Designing a Minibinder for a DUF2383 Domain-Containing Protein

A helical surface that mixes hydrophobic, polar and charged side chains poses a chemical problem: a binder must shield the greasy groups from water while leaving the polar ones with partners. The site considered here belongs to a DUF2383 domain-containing protein from Flavobacteriia, and the binder is a helical miniprotein of 77 residues.

Target sequence: MDSKVKTEQYLNSILEKTYDAQRGYANASEVVENVDLKRWFAQQGAKRTRYAASITGEMKGMNESPEFDGSVKGDLHRSWMNIKAALSGNKDETVLEECLRGEQAAIEEYSEVLKHREELPQTVVSVLEAQKDEIQSTVNQIKRLEDVAAHIND

Starting binder: MSEMQRKFAALSGEELERMIDRFEALGPESYLDFAVLVAAVAAGDSPSAAARQYGISLEEARARIRRGRRRFLRYQQ

Co-folded model of the target and the binder:
Amino acid sequence: MDSKVKTEQYLNSILEKTYDAQRGYANASEVVENVDLKRWFAQQGAKRTRYAASITGEMKGMNESPEFDGSVKGDLHRSWMNIKAALSGNKDETVLEECLRGEQAAIEEYSEVLKHREELPQTVVSVLEAQKDEIQSTVNQIKRLEDVAAHIND
Amino acid sequence: MSEMQRKFAALSGEELERMIDRFEALGPESYLDFAVLVAAVAAGDSPSAAARQYGISLEEARARIRRGRRRFLRYQQ
């Protein structure tokens, strides 16, 4: 019944995914070999920092946002990706495949939260919809980059 | 290059998700056992690296790795 508490719970769920994505992209930038991909992944990480800032900005005037350094699940995925990439014949494709899986899961999280839009302030709904659309665009870019990485002999 | 590194690398992302879910369902201690195991394997089978990452003693990390490895191998049977 307390809509402010529900809003905070929904936004904290998104924030956790956002910080995990930021850390995931920073790690991906370090692991891939192609210099253009390194730059592209760094840019995606910077975007996730801006997403987090927008979400925390919407939480001003509510209870304080919790500190998020990522999650144990996010740590597990990053460690596993590093193991897989180290033994892979195509590190760039391997990393892109895992980024795709993570971003599709993020879209699902945004969609699940947006099912409760009538419990959210309108400004929050607008922010989440815009971010979800940008993540969908990123998914489309990953698929293109993955196709290039699968055929490359750099 | 270790046997554990090869076993983890052979998992698909979906198989990893199922494995994570299995450990999580057993409770937070088992979940942390698996997390510490994966960190050690990712660091070249280094318990000390995993201990630093999770802020635990080397003795605790080794115990968690032993439990996590034993359960992981059982789940692969």

All structures and outcomes here are predicted by computation, not measured. Each variant makes one substitution in the template, the best binder so far.

Q: What does L11Y do in the loop after the binder's first helix?

A: Predicted binding is essentially unchanged. Tyrosine keeps the backbone hydrogen bond to target Lys84 and adds packing against Trp80, but binder Ala9 loses its own bond to Lys84. The gain and loss may cancel.

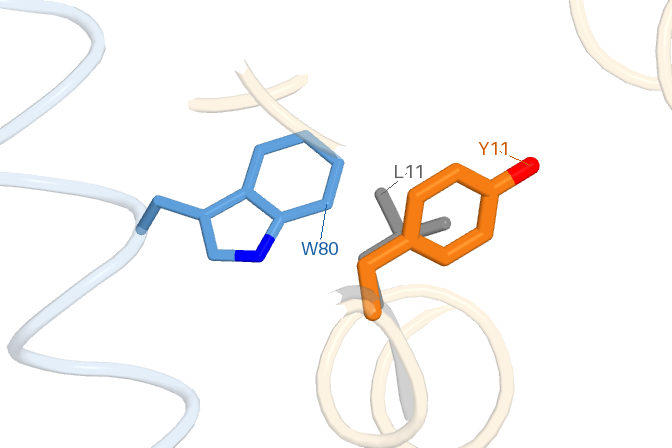
L11Y beside target Trp80, with the old side chain in gray, the new one in orange and the target in blue. In every panel, a dashed line is a polar contact in that particular model; the text counts only contacts that most of the models share.

Q: How does Q53K fare in helix 4?

A: It ranks about level with the template. Glutamine only grazes target Asp75, whereas lysine forms a salt bridge to it; meanwhile binder Ala35 loses contact with target Leu76. A new charge pair need not bring a net gain.

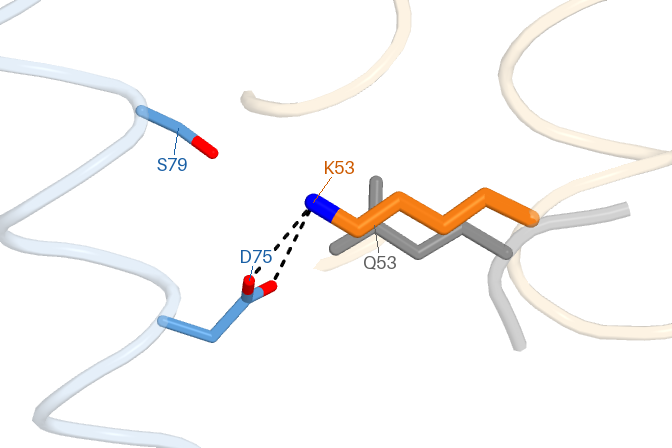
Q53K with target Asp75 and Ser79.

Q: What about reversing a charge in helix 1 with R6E?

A: The ranking hardly moves. Both side chains merely brush target Leu87, so charge here seems to matter little.

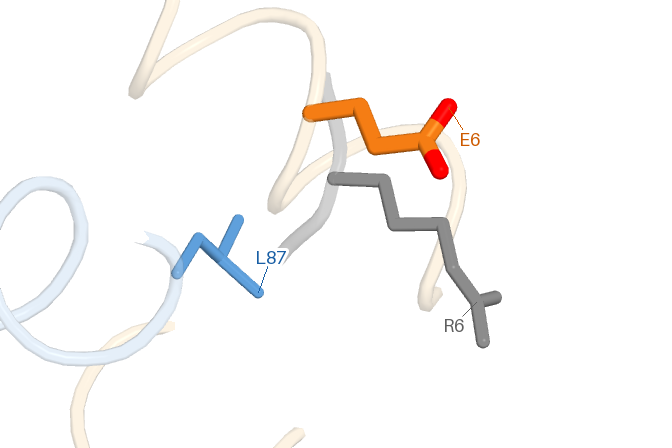
R6E with target Leu87.

Q: What happens with E17W in helix 2?

A: Predicted binding is reduced. Glutamate forms salt bridges with target Lys73 and Arg101, and both packs against and hydrogen-bonds to His77. Tryptophan has no charge to offer this basic patch, which may be why the variant cannot be placed reliably.

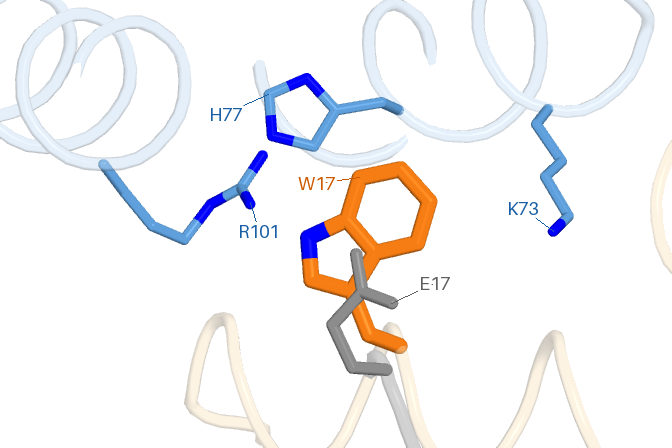
E17W with target Lys73, His77 and Arg101.

Q: And S12Y, in the loop before helix 2?

A: It ranks lower. Serine lightly touches target Trp80, and with tyrosine the binding arrangement becomes uncertain. The loop may not accommodate so large a ring.

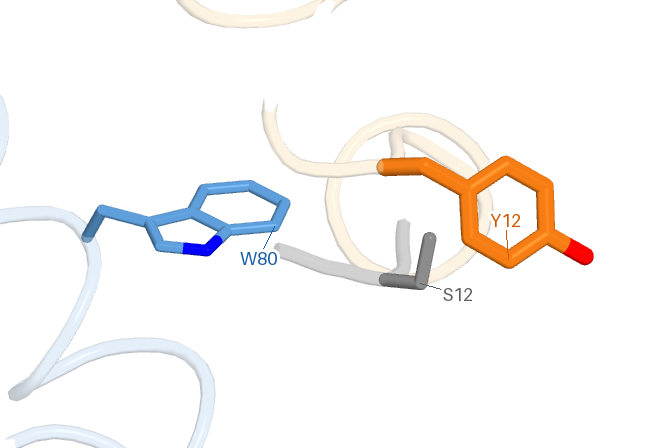
S12Y with target Trp80.

Q: What follows when A42D puts a carboxylate on helix 3?

A: Predicted binding is improved, and this variant becomes the template. Aspartate retains alanine's packing against target Ser79 and Ile83 and adds hydrogen bonds to Ser79 and Asn82. A short acceptor appears well suited to these polar neighbors of the hydrophobic surface.

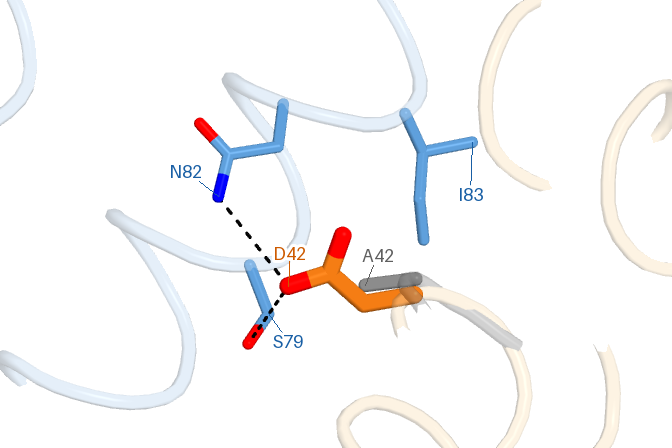
A42D with target Ser79, Asn82 and Ile83.

Q: How does E17Y compare with this new template?

A: It is inferior by the score. Here glutamate has a salt bridge to target Lys73 and a hydrogen bond to His77. Tyrosine yields no dependable pose, suggesting that its hydroxyl cannot stand in for a carboxylate.

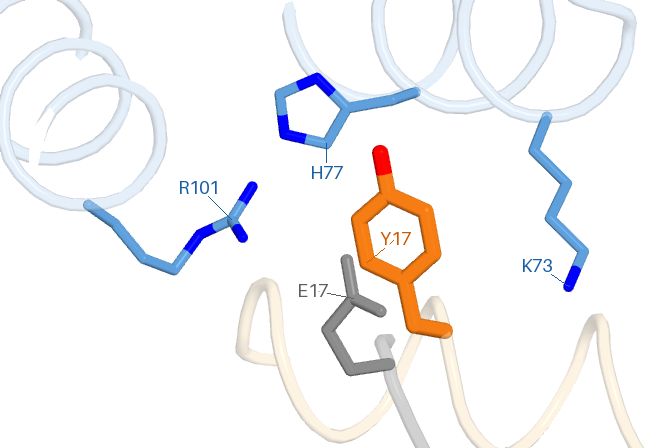
E17Y with target Lys73, His77 and Arg101.

Q: What does enlarging a ring in helix 1 with F8W do?

A: The modelled interaction gets weaker. Binder Phe8 rests against target Ile83 while its backbone hydrogen-bonds to Trp80. Tryptophan leaves the pose in doubt, perhaps because the indole is too bulky for this space.

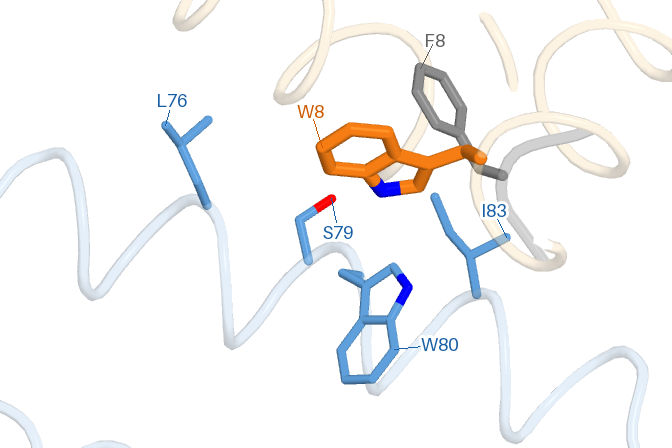
F8W with target Leu76, Ser79, Trp80 and Ile83.

Q: And next door, A9Q?

A: It ranks far lower. Alanine lies against target Leu87, with a backbone hydrogen bond to Lys84. Glutamine gives no trustworthy complex to inspect, but a longer, polar side chain could obstruct that close approach.

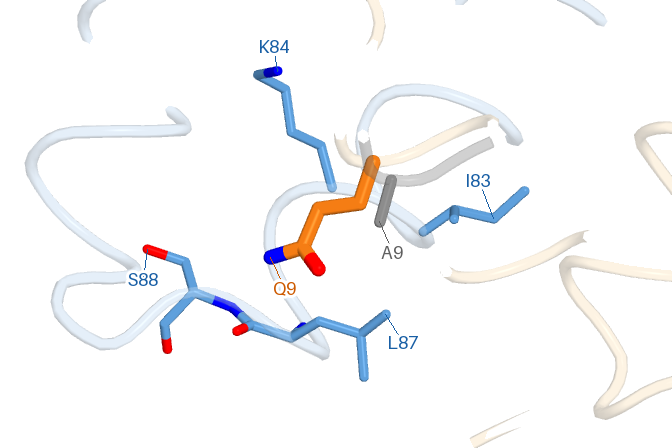
A9Q with target Ile83, Lys84, Leu87 and Ser88.

Q: How does the flexible side chain of E17M fare?

A: The substitution is computed to be unfavorable, and the pose is again uncertain. Methionine, tyrosine and tryptophan differ in shape but all remove the negative charge near target Lys73 and His77, a plausible common cause.

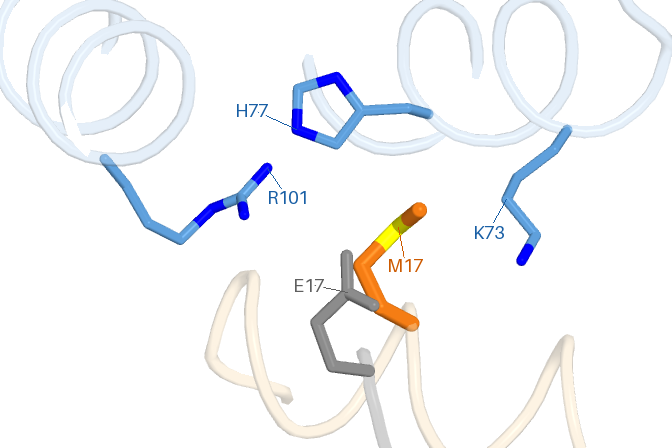
E17M with target Lys73, His77 and Arg101.

Q: What is the effect of Y54R in helix 4?

A: Predicted binding is reduced. Tyrosine skims target Asp75, but arginine finds no lasting partner. Binder Asp21 gains a salt bridge to target Lys73, while binder Tyr31, Val38 and Asp42 lose contacts with Leu76, Ser79 and Asn82, respectively. The cost may therefore be indirect.

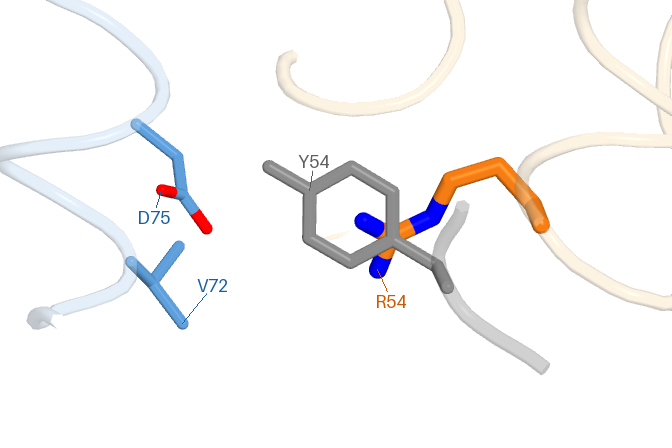
Y54R with target Val72 and Asp75.

Q: What if F8N makes position 8 small and polar?

A: The modelled interaction gets much weaker, and no reliable pose emerges. Asparagine probably cannot replace the hydrophobic cover that phenylalanine gives target Ile83.

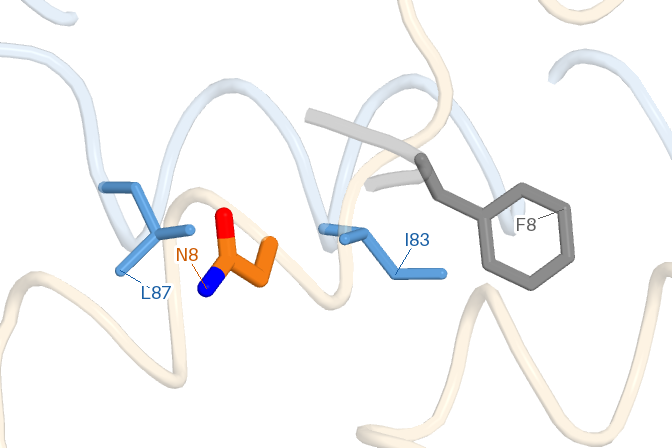
F8N laid onto the template's pose, with target Ile83 and Leu87.

Q: What does M1P do at the binder's amino terminus?

A: It ranks higher and is carried forward alongside A42D. Met1 touches target Leu87 in the starting design but has no stable contact in the A42D template. Proline packs against that leucine, possibly because its rigid ring settles more readily than a flexible chain.

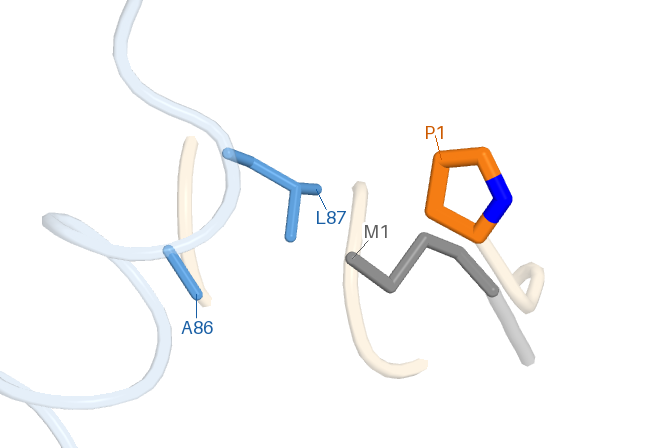
M1P with target Ala86 and Leu87.

Q: How about Y31L in helix 3?

A: Predicted binding is greatly improved, and Leu31 joins the template. Tyrosine lies against target Val72 and Leu76, whereas leucine meets Val72 and Lys73. Binder Glu24 takes over the Lys73 salt bridge from Glu17, binder Val38 gains packing against target Trp80, and binder Asp42 loses its hydrogen bond to Ser79. The smaller hydrophobe may let the helices seat better as a whole.

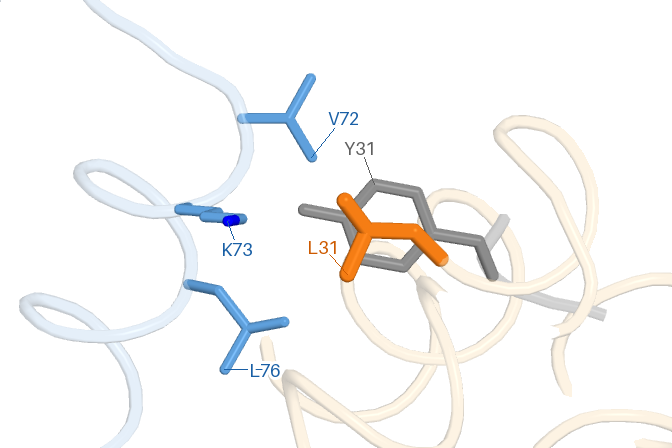
Y31L with target Val72, Lys73 and Leu76.

Q: Farther along that helix, what does A39L do?

A: Predicted binding is about the same. Leucine, like alanine, scarcely reaches target Ser79, so the added bulk apparently goes unused.

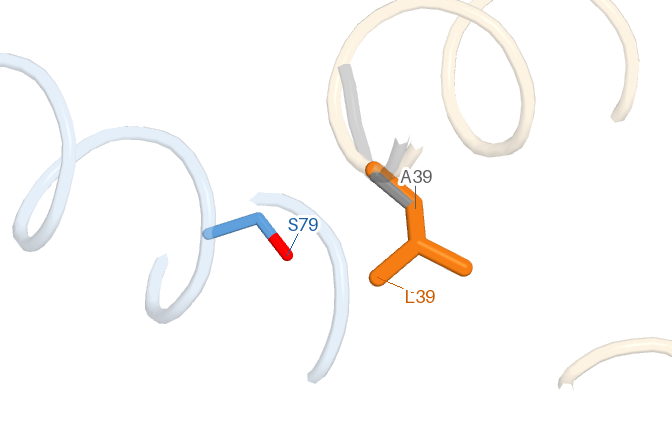
A39L with target Ser79.

Q: What happens when D42V makes position 42 hydrophobic?

A: It is far inferior by the score. Valine still packs against target Ser79 and Ile83 but cannot keep the hydrogen bond to Asn82. Binder Val38 loses contact with target Ser79 and Trp80, and binder Val41 with Ile83. New contacts from binder Ala9 to Ile83 and from the Leu11 backbone to Trp80 evidently do not compensate. Aspartate outranks both alanine and valine, which points to the value of its polar tip.

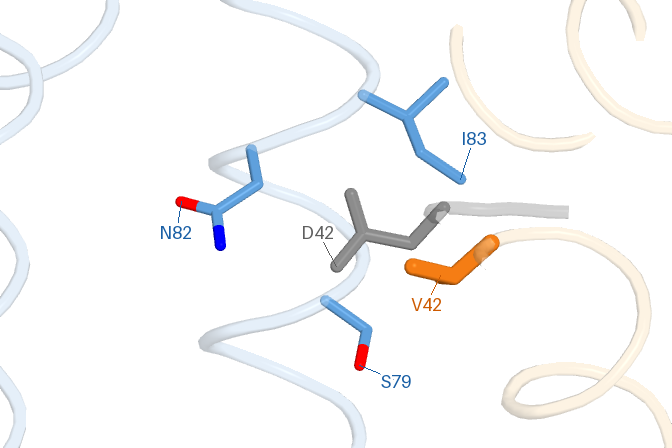
D42V with target Ser79, Asn82 and Ile83.

Q: Back in helix 1, how does R6M fare?

A: It is computed to be roughly neutral. Methionine makes only glancing contact with target Leu87, as arginine and glutamate do, so this position looks peripheral.

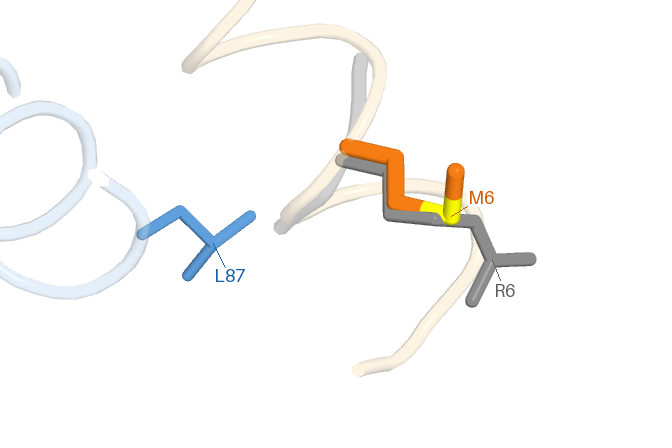
R6M with target Leu87.

Q: What about E14F in helix 2?

A: The variant ranks lower. Glutamate is just within reach of target Arg101, while phenylalanine holds no consistent contact. Binder Leu16 and Glu17 gain packing against target Leu76 and Arg101, respectively, so the contacts do not readily explain the decline.

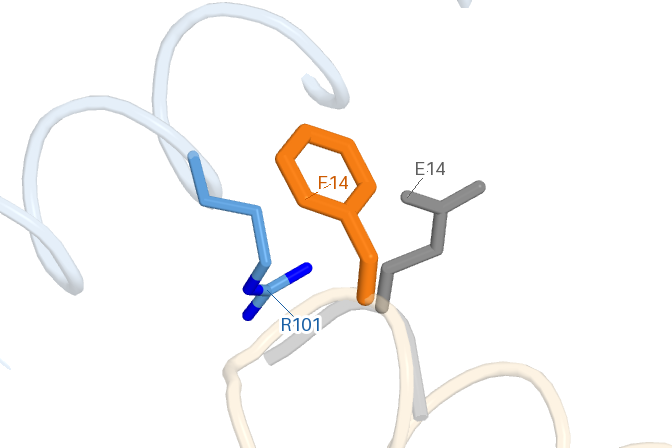
E14F with target Arg101.

Q: What does exchanging a ring for a thioether chain in F8M do?

A: Predicted binding is essentially unchanged, and the template keeps Phe8. Methionine preserves the packing against target Ile83 and the backbone hydrogen bond to Trp80. Taken with tryptophan and asparagine, this suggests that size and hydrophobicity matter more here than aromaticity.

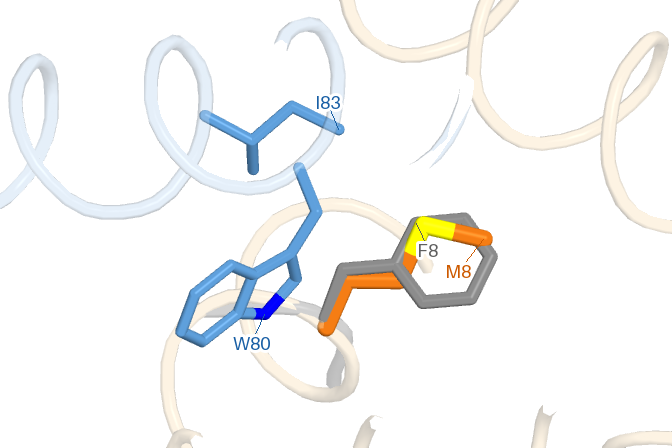
F8M with target Trp80 and Ile83.

The best design overall combines M1P, Y31L and A42D. It ranks far higher than the start, and its interface is predicted with confidence.

Final binder: PSEMQRKFAALSGEELERMIDRFEALGPESLLDFAVLVAAVDAGDSPSAAARQYGISLEEARARIRRGRRRFLRYQQ

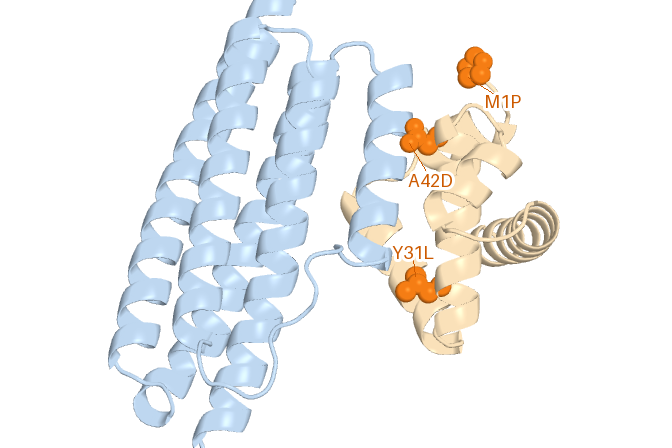
The final complex, with the target in pale blue, the binder in pale orange and the side chains that differ from the start as orange spheres.

For this target, the predictions favor a fitted hydrophobic face with polar partners at its edges. Binder Pro1, Phe8, Ala9 and Val41 cover target Ile83 and Leu87, while binder Leu16, Ile20, Leu31, Phe34, Ala35 and Val38 cover the stretch from Val72 to Trp80. The backbone at binder positions 8, 9 and 11 hydrogen-bonds to target Trp80 and Lys84. Binder Asp42 pairs with target Asn82, and binder Glu24 with Lys73.

The favored side chains are proline at 1, phenylalanine or methionine at 8, alanine at 9, leucine over tyrosine at 31, and aspartate at 42. Glutamate outranks every replacement tried at 17, although those comparisons precede Y31L and it is not among the final contacts. Positions 6, 11, 39 and 53 tolerate the substitutions tried. The predictions argue against tryptophan or asparagine at 8, glutamine at 9, tyrosine at 12, phenylalanine at 14, valine at 42 and arginine at 54.